Target, hydroxymyristoyl-ACP dehydratase from Bacteroidales: MRKVPIIHGEGILNLIPQRPPIVMVGSFCGIEGNCSYSALTITADNIFCQGDELQEAGIIEHIAQSAAARIGYLYLQKNEPVPLGFIGSVDKLILHRLPKVGQELFTEITIIQEVFDITLISACVSAAEEMIAECRMKIFLDKK

Starting design, a 63-residue minibinder: GWLIFPLTPDIQKLFYEDVTMFVIRRKKTTQIIVVRDGKVKRYEVPNEYALEFLEEVMELEEQ

Structure prediction before any mutation:
Amino acid sequence: MRKVPIIHGEGILNLIPQRPPIVMVGSFCGIEGNCSYSALTITADNIFCQGDELQEAGIIEHIAQSAAARIGYLYLQKNEPVPLGFIGSVDKLILHRLPKVGQELFTEITIIQEVFDITLISACVSAAEEMIAECRMKIFLDKK
Amino acid sequence: GWLIFPLTPDIQKLFYEDVTMFVIRRKKTTQIIVVRDGKVKRYEVPNEYALEFLEEVMELEEQ
């Protein structure tokens, strides 16, 4: 079942600090409980594509930006400046397959734990209803 | 200075001012992707020369 985007296009730029050509989230589809949802259509000109496939570094960047989009969304809703986030670590990464140009990535970010300025998330990325990748990621927020 | 984020054993993300760089080690070569001001530079170098070449790229981007 496809989630309906609530923020897409240029609106994504209000949620994350990255700018073209390294914007790796196309839409943000909302939050349900401790989960958030985002999507990206893979285009042939994506800088992380080699041949017809999005490479591992692009998948990691998509996950990181998906987590950043959730954080940005929440801060904008409470009318606060969006903090900078940095990837502290990527753990337990499993890459089932590389997705292809033309496919749409659908990503679920689940908040596992928040301690001080560190947020631990898990990520599940799918395309065409097949698992693409999963991992745990620690994100450090600079709330200053 | 450069901020270095080791994402996986084979992938590093580096940040310096407005420069974002990805260093991706493959089987025989290392790919370096540099993004600044909407422009992308790509390098691919044999693994045995990757460290020296990366240092040169970092110096170039600092200028």
């Amino acid at each position: 079942m496809r989630k309906v985007p609530i923020i897409h296009g240029e609106g994504i730029l209000n949620l994350i600090p990255q700018r073209p050509p390294i914007v790796m989230v196309g839409s943000f589809c909302g939050i349900e409980g401790n989960c958030s949802y985002s999507a990206l259509t893979i285009t042939a000109d994506n800088i992380f594509c080699q041949g017809d496939e999005l490479q591992e570094a692009g998948i990691i960047e998509h996950i990181a930006q998906s987590a950043a989009a959730r954080i940005g969304y929440l801060y904008l809703q409470k009318n606060e400046p969006v903090p900078l986030g940095f990837i502290g670590s990527v753990d337990k990464l499993i890459l089932h397959r590389l997705p292809k140009v033309g496919q749409e990535l659908f990503t679920e970010i689940t908040i596992i734990q928040e301690v001080f300025d560190i947020t631990l998330i898990s990520a599940c990325v799918s395309a065409a209803e097949e698992m693409i990748a999963e991992c745990r990621m620690k994100i450090f927020l600079d709330k200053k | 200075g450069w901020l270095i984020f080791p994402l996986t054993p084979d992938i590093q993300k580096l940040f310096y001012e407005d420069v974002t760089m990805f260093v991706i080690r493959r089987k025989k070569t290392t790919q370096i992707i540099v993004v600044r001001d909407g422009k992308v530079k790509r390098y691919e170098v044999p693994n045995e020369y990757a460290l020296e070449f990366l240092e040169e790229v970092m110096e170039l981007e600092e200028q």

The site combines nonpolar loop residues of the target (P21, I22, I47, F48), the polar Q50, a helical stretch carrying E56, A57 and E61, and a patch at F86 and I87. The starting binder meets it mainly through its strands, with I11 and I24 against the helical stretch, F22 between target F48 and E61, and K13 in a salt bridge with that glutamate. All structures, and the effect of every substitution, are computed rather than measured. Each candidate alters the binder in the working design, meaning the best one so far.

## Candidate 1: I11V/Q31L

When I11V/Q31L is applied, contact with the target should strengthen. On binder strand 2, the smaller V11 keeps isoleucine's contacts with target E56 and A57 and adds I60. On strand 4, L31 rests against target Q50, where glutamine had no lasting partner.

Binder T8 now hydrogen-bonds to target E56 and touches V90. In exchange, binder D10 approaches the like-charged E56, R26 loses its hydrogen bond to target Q50, and R42 stops packing against target I47. The binder seems to settle differently, though neither substitution can be credited alone. Both enter the working design.

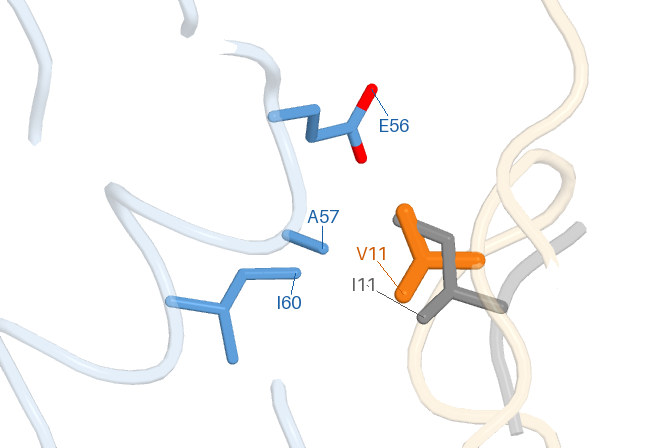
I11V beside target E56, A57 and I60, with the old side chain gray, the new one orange and target residues blue. The close-ups each come from a single predicted structure, whose polar contacts are dashed; only those that persist from model to model count as bonds in the text.

## Candidate 2: E44Y

For the binder in complex with the target, E44Y is predicted to reduce affinity sharply. Tyrosine on strand 5 hydrogen-bonds to target Q50 as glutamate did, but binder L31 parts from Q50 and binder I24 from target Q55. The bulky ring may preserve its own bond at the expense of nearby packing. E44 stays.

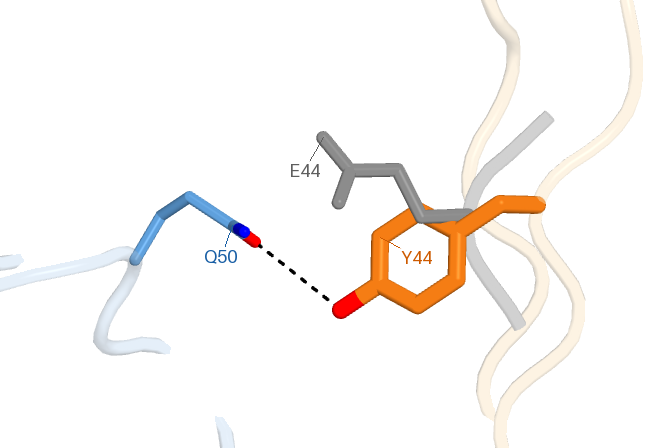
E44Y with target Q50.

## Candidate 3: F5E/P6Y

The prediction for F5E/P6Y is severely impaired binding. Neither strand 1 position holds a steady contact in the working design. E5 gains packing and a backbone hydrogen bond at target I87, while Y6 finds no partner. Binder T20 picks up target I22, and binder I24 loses target Q55. These shifts do not readily explain so large a drop, and the pair is discarded.

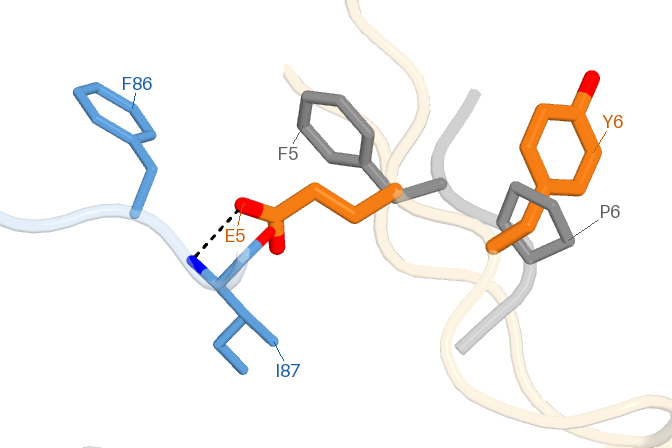
F5E/P6Y with target F86 and I87.

## Candidate 4: F22M/I33R

Owing to F22M/I33R, the modelled complex weakens greatly, and the binder can no longer be placed reliably. In the working design, F22 on strand 3 lies against target I22, F48 and E61, and I33 on strand 4 covers target I47 and F48. Removing a ring and bringing a charge to this largely nonpolar patch could each be costly. Neither change is kept.

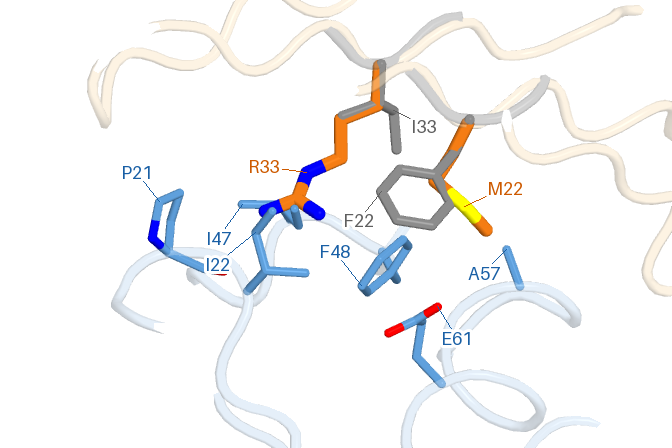
F22M/I33R laid onto the earlier design's pose, with target I22, I47, F48 and E61.

## Candidate 5: F5E

In a word, the forecast for F5E is worse. Unlike the loosely engaged phenylalanine, glutamate contacts target F86 and I87 and bonds to the I87 backbone. Partly shielding a carboxylate from water may cost more than those contacts return. The loss is smaller than with F5E/P6Y, but F5 remains.

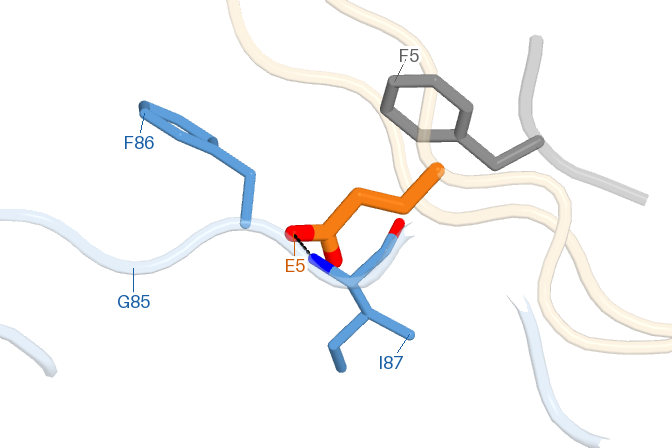
F5E with target G85, F86 and I87.

## Candidate 6: D10P/I24V

According to the prediction, D10P/I24V binds far worse than the working design, with no dependable bound arrangement. Proline removes the loop charge near target E56 but also constrains the backbone. Valine shortens a strand 3 side chain that reached target Q55 and A57. Either cost could outweigh the relief of repulsion, and the pair is dropped.

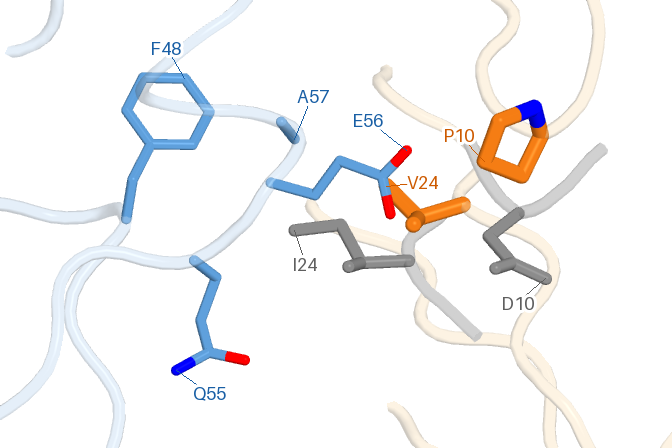
D10P/I24V with target F48, Q55, E56 and A57.

## Candidate 7: R42W/E44N

With R42W/E44N applied, contact with the target should weaken drastically. On binder strand 5, R42 hydrogen-bonds to the backbone of target I47 and C49, and both R42 and E44 bond to target Q50. The variant's position is uncertain, but tryptophan is unlikely to reproduce arginine's several bonds, and asparagine has less reach than glutamate. The working design stands.

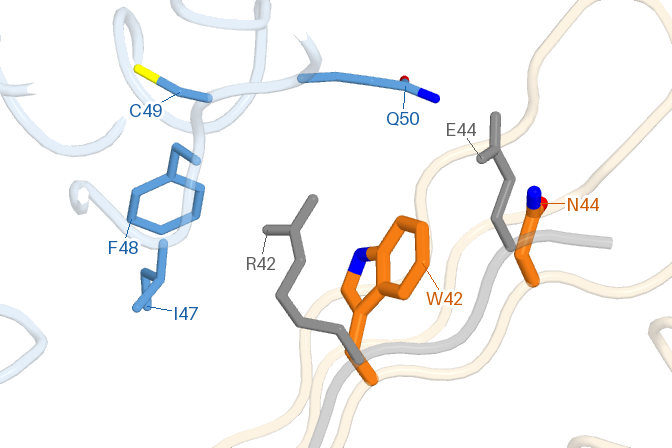
R42W/E44N with target I47, F48, C49 and Q50.

## Candidate 8: K13Q/R26E

K13Q/R26E is a strongly affinity-reducing change in the model, and it yields no trustworthy pose. Glutamine removes the strand 2 charge that paired with target E61. Glutamate replaces a loop arginine that leaned on target Q50 and bonded to Q55. Both make the binder more negative, which probably suits this acidic site poorly, and neither is retained.

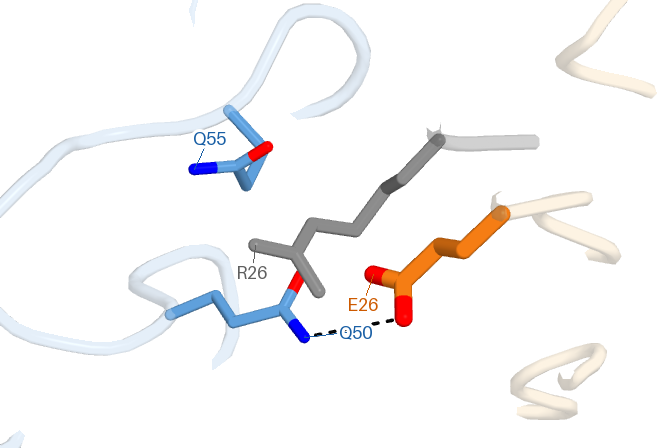
R26E with target Q50 and Q55.

## Candidate 9: K13T/I24A

For K13T/I24A, the model reports greatly impaired binding and leaves the binder's placement unresolved. Threonine cannot form lysine's salt bridge with target E61, and alanine offers little of isoleucine's surface to target Q55 and A57. Their shares of the loss cannot be separated. K13 and I24 stay.

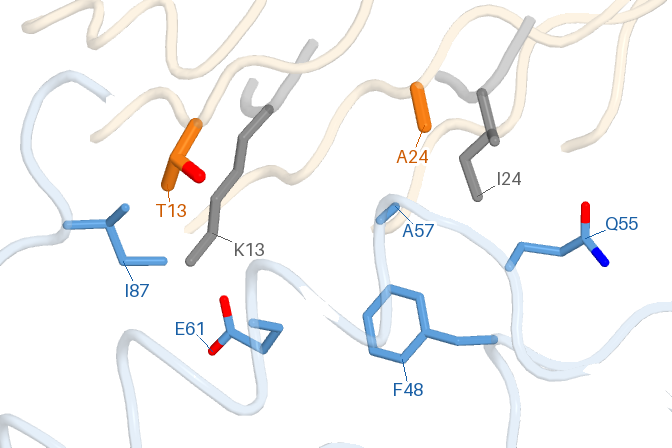
K13T/I24A with target residues including Q55, A57 and E61.

## Candidate 10: D10K/R25K

With D10K/R25K, the complex is expected to hold about as before. K10 removes the like-charge pairing with target E56 but only grazes that residue. Binder position 25, on strand 3, has no regular partner as either arginine or lysine. The apparent repulsion at D10 may therefore cost little. The pair is not adopted.

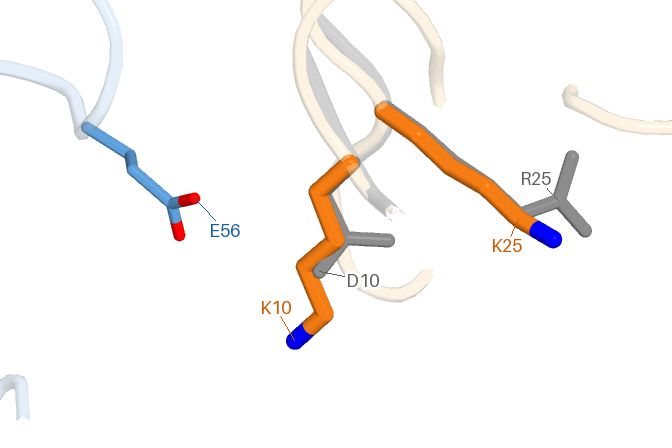
D10K/R25K with target E56.

## Candidate 11: V11I/F22Y

The one-word prediction for V11I/F22Y is worse. Y22 adds a hydrogen bond to target E61 but gives up target I22. Restoring I11 loses target I60, and binder T8 leaves target E56 and V90, while binder R26 regains its bond to target Q50. This reverses several shifts from candidate 1, suggesting that valine helps seat T8, although tyrosine may share the blame. V11 and F22 are retained.

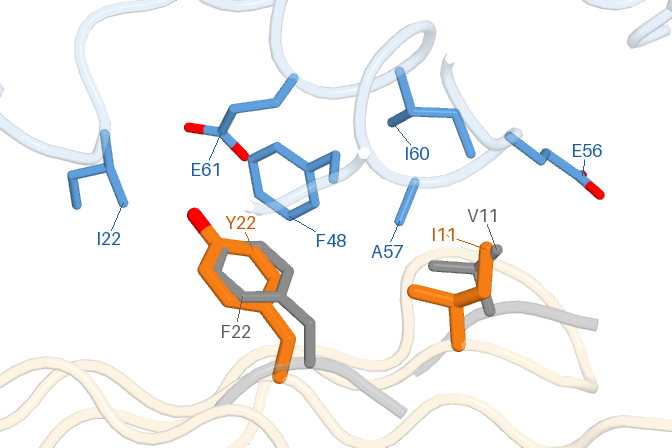
V11I/F22Y with target I22, F48, E56, A57, I60 and E61.

## Candidate 12: R26K

R26K is predicted to bind far worse than the working design. Lysine keeps the charge and hydrogen-bonds to target Q50, but loses arginine's packing there and its bond to target Q55. Binder I24 and L31 also let go of target Q55 and Q50, respectively. Arginine's broad, flat tip apparently organizes this region in a way that charge alone cannot, and R26 stays.

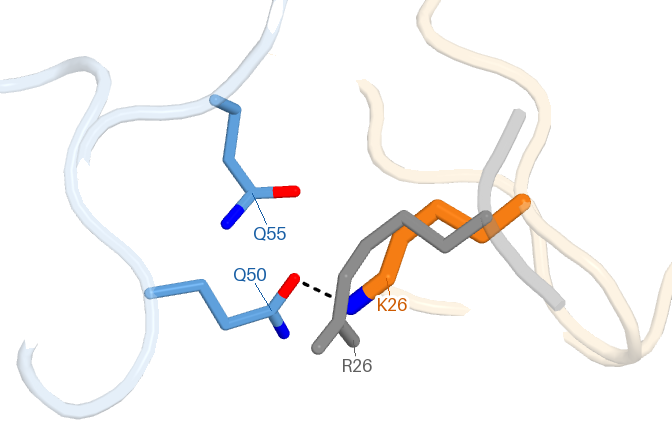
R26K with target Q50 and Q55.

## Candidate 13: P6Y

When P6Y is applied alone, contact with the target should persist essentially unchanged. Neither proline nor tyrosine engages the target steadily from this strand 1 position. The contacts leave unexplained why P6Y deepens the loss when paired with F5E. The working design keeps P6.

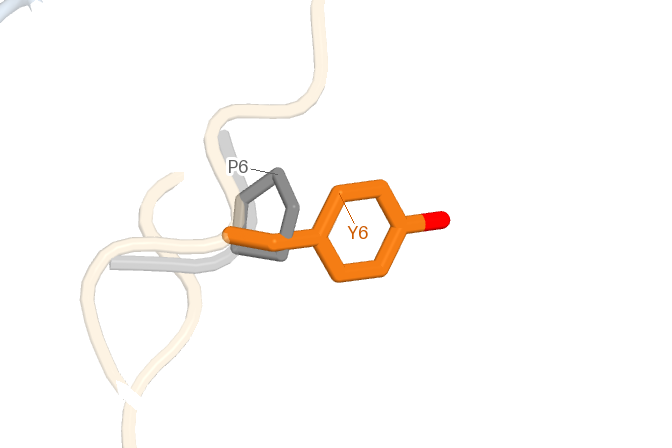
P6Y, with no target residue near enough to be drawn.

## Candidate 14: T8K

T8K is expected to reduce affinity heavily, and no reliable bound structure emerges. Threonine on strand 1 both hydrogen-bonds to target E56 and fits against V90. Lysine might seem a natural partner for the glutamate, but its long chain probably cannot fit where the compact threonine does both jobs. T8 remains.

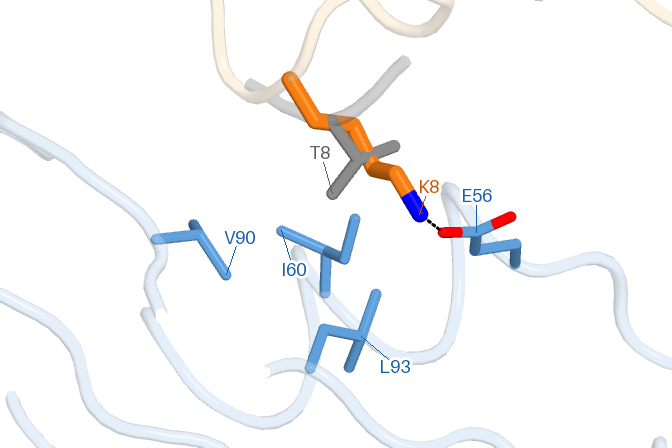
T8K with target E56, I60, V90 and L93.

## Candidate 15: I33F/R42Y

The computed result for I33F/R42Y is badly impaired binding, with the binder's position in doubt. Phenylalanine may crowd target I47 and F48, where isoleucine fitted. Tyrosine has a single hydroxyl to replace arginine's bonds to target I47, C49 and Q50. Either could be responsible, and both are set aside.

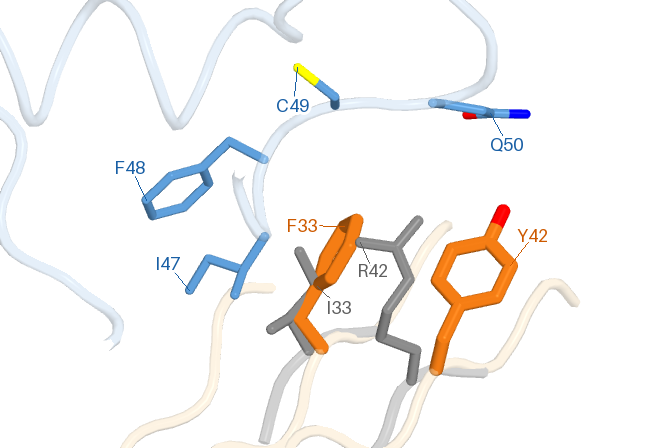
I33F/R42Y with target I47, F48, C49 and Q50.

## Candidate 16: R25K/R42K

Owing to R25K/R42K, the predicted complex strengthens. K42 keeps the bonds to the backbone of target I47 and C49 and drops the one to Q50, while binder position 25 still lacks a steady contact. Lysine's amine suits backbone carbonyls, but the contacts do not explain the gain. R25K also appears in the neutral candidate 10, which points toward R42K without isolating it. Both join the working design.

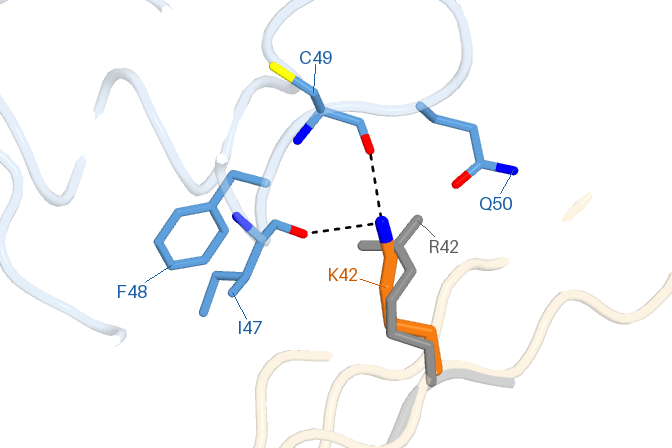
R42K with target I47, F48, C49 and Q50.

## Candidate 17: F5Y/K13D

Put briefly, the outlook for F5Y/K13D is far worse. Y5 settles against target F86 and I87, where phenylalanine only brushed I87. D13, however, turns the salt bridge with target E61 into a meeting of two negative charges, and binder I24 loses target Q55. The charge reversal is the likelier cause, though it is not tested alone. Neither substitution is kept.

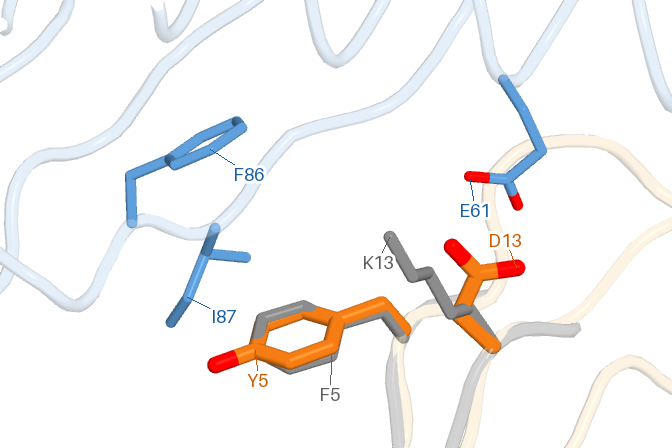
F5Y/K13D with target E61, F86 and I87, the old binder laid onto the new pose.

## Candidate 18: F22W

According to the prediction, F22W binds better than the working design. Tryptophan keeps phenylalanine's contacts with target I22, F48 and E61, extends to A57 and hydrogen-bonds to E61. Tyrosine in candidate 11 also made that bond but lost target I22, so the indole's advantage plausibly lies in supplying a donor together with wider packing. F22W is carried forward.

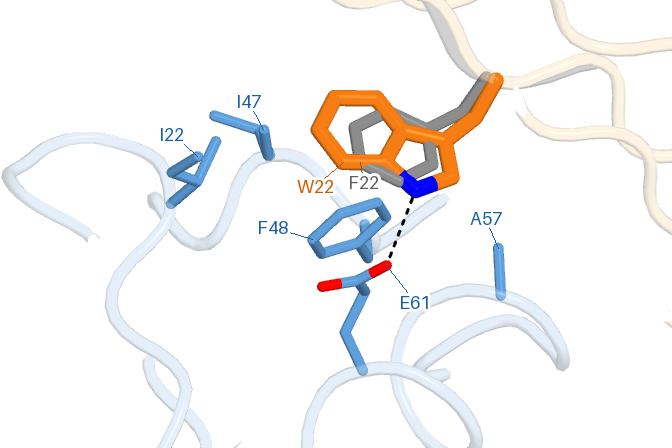
F22W with target I22, I47, F48, A57 and E61.

## The resulting design

The best design overall carries I11V/F22W/R25K/Q31L/R42K. It is predicted to bind far better than the start, and its interface is modelled with confidence.

Final sequence: GWLIFPLTPDVQKLFYEDVTMWVIKRKKTTLIIVVRDGKVKKYEVPNEYALEFLEEVMELEEQ

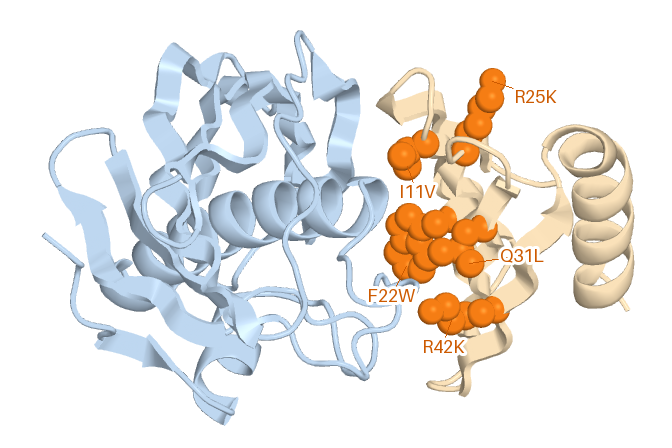
The whole final complex, with the target pale blue, the binder pale orange and side chains that differ from the start as orange spheres.

## What the target favors

The predictions favor a nonpolar center with a large aromatic hydrogen-bond donor at binder position 22, spanning target I22, F48, A57 and E61. Around it they favor aliphatic binder side chains: V11 and I24 against the target's helical stretch, L31 on target Q50, and I33 over target I47 and F48. The evidence for these four comes from paired substitutions. Binder L7, V35 and V40 add packing but are untested.

Among the binder's polar residues, single substitutions support a compact T8 for target E56 and V90, arginine at 26 for target Q50 and Q55, and glutamate over tyrosine at 44. Paired changes suggest a positive charge at 13 for target E61 and a flexible donor such as lysine at 42 for the backbone of target I47 and C49. Binder positions 6, 10 and 25 look more tolerant, depending on the residue and on accompanying changes.

The predictions disfavor glutamate at binder position 5 and lysine at 8 or 26. They also go against the combinations that remove the positive charge at 13, shorten 24, enlarge or charge 33, or put an aromatic ring at 42. An added contact looks most promising when the neighboring packing and hydrogen bonds survive it.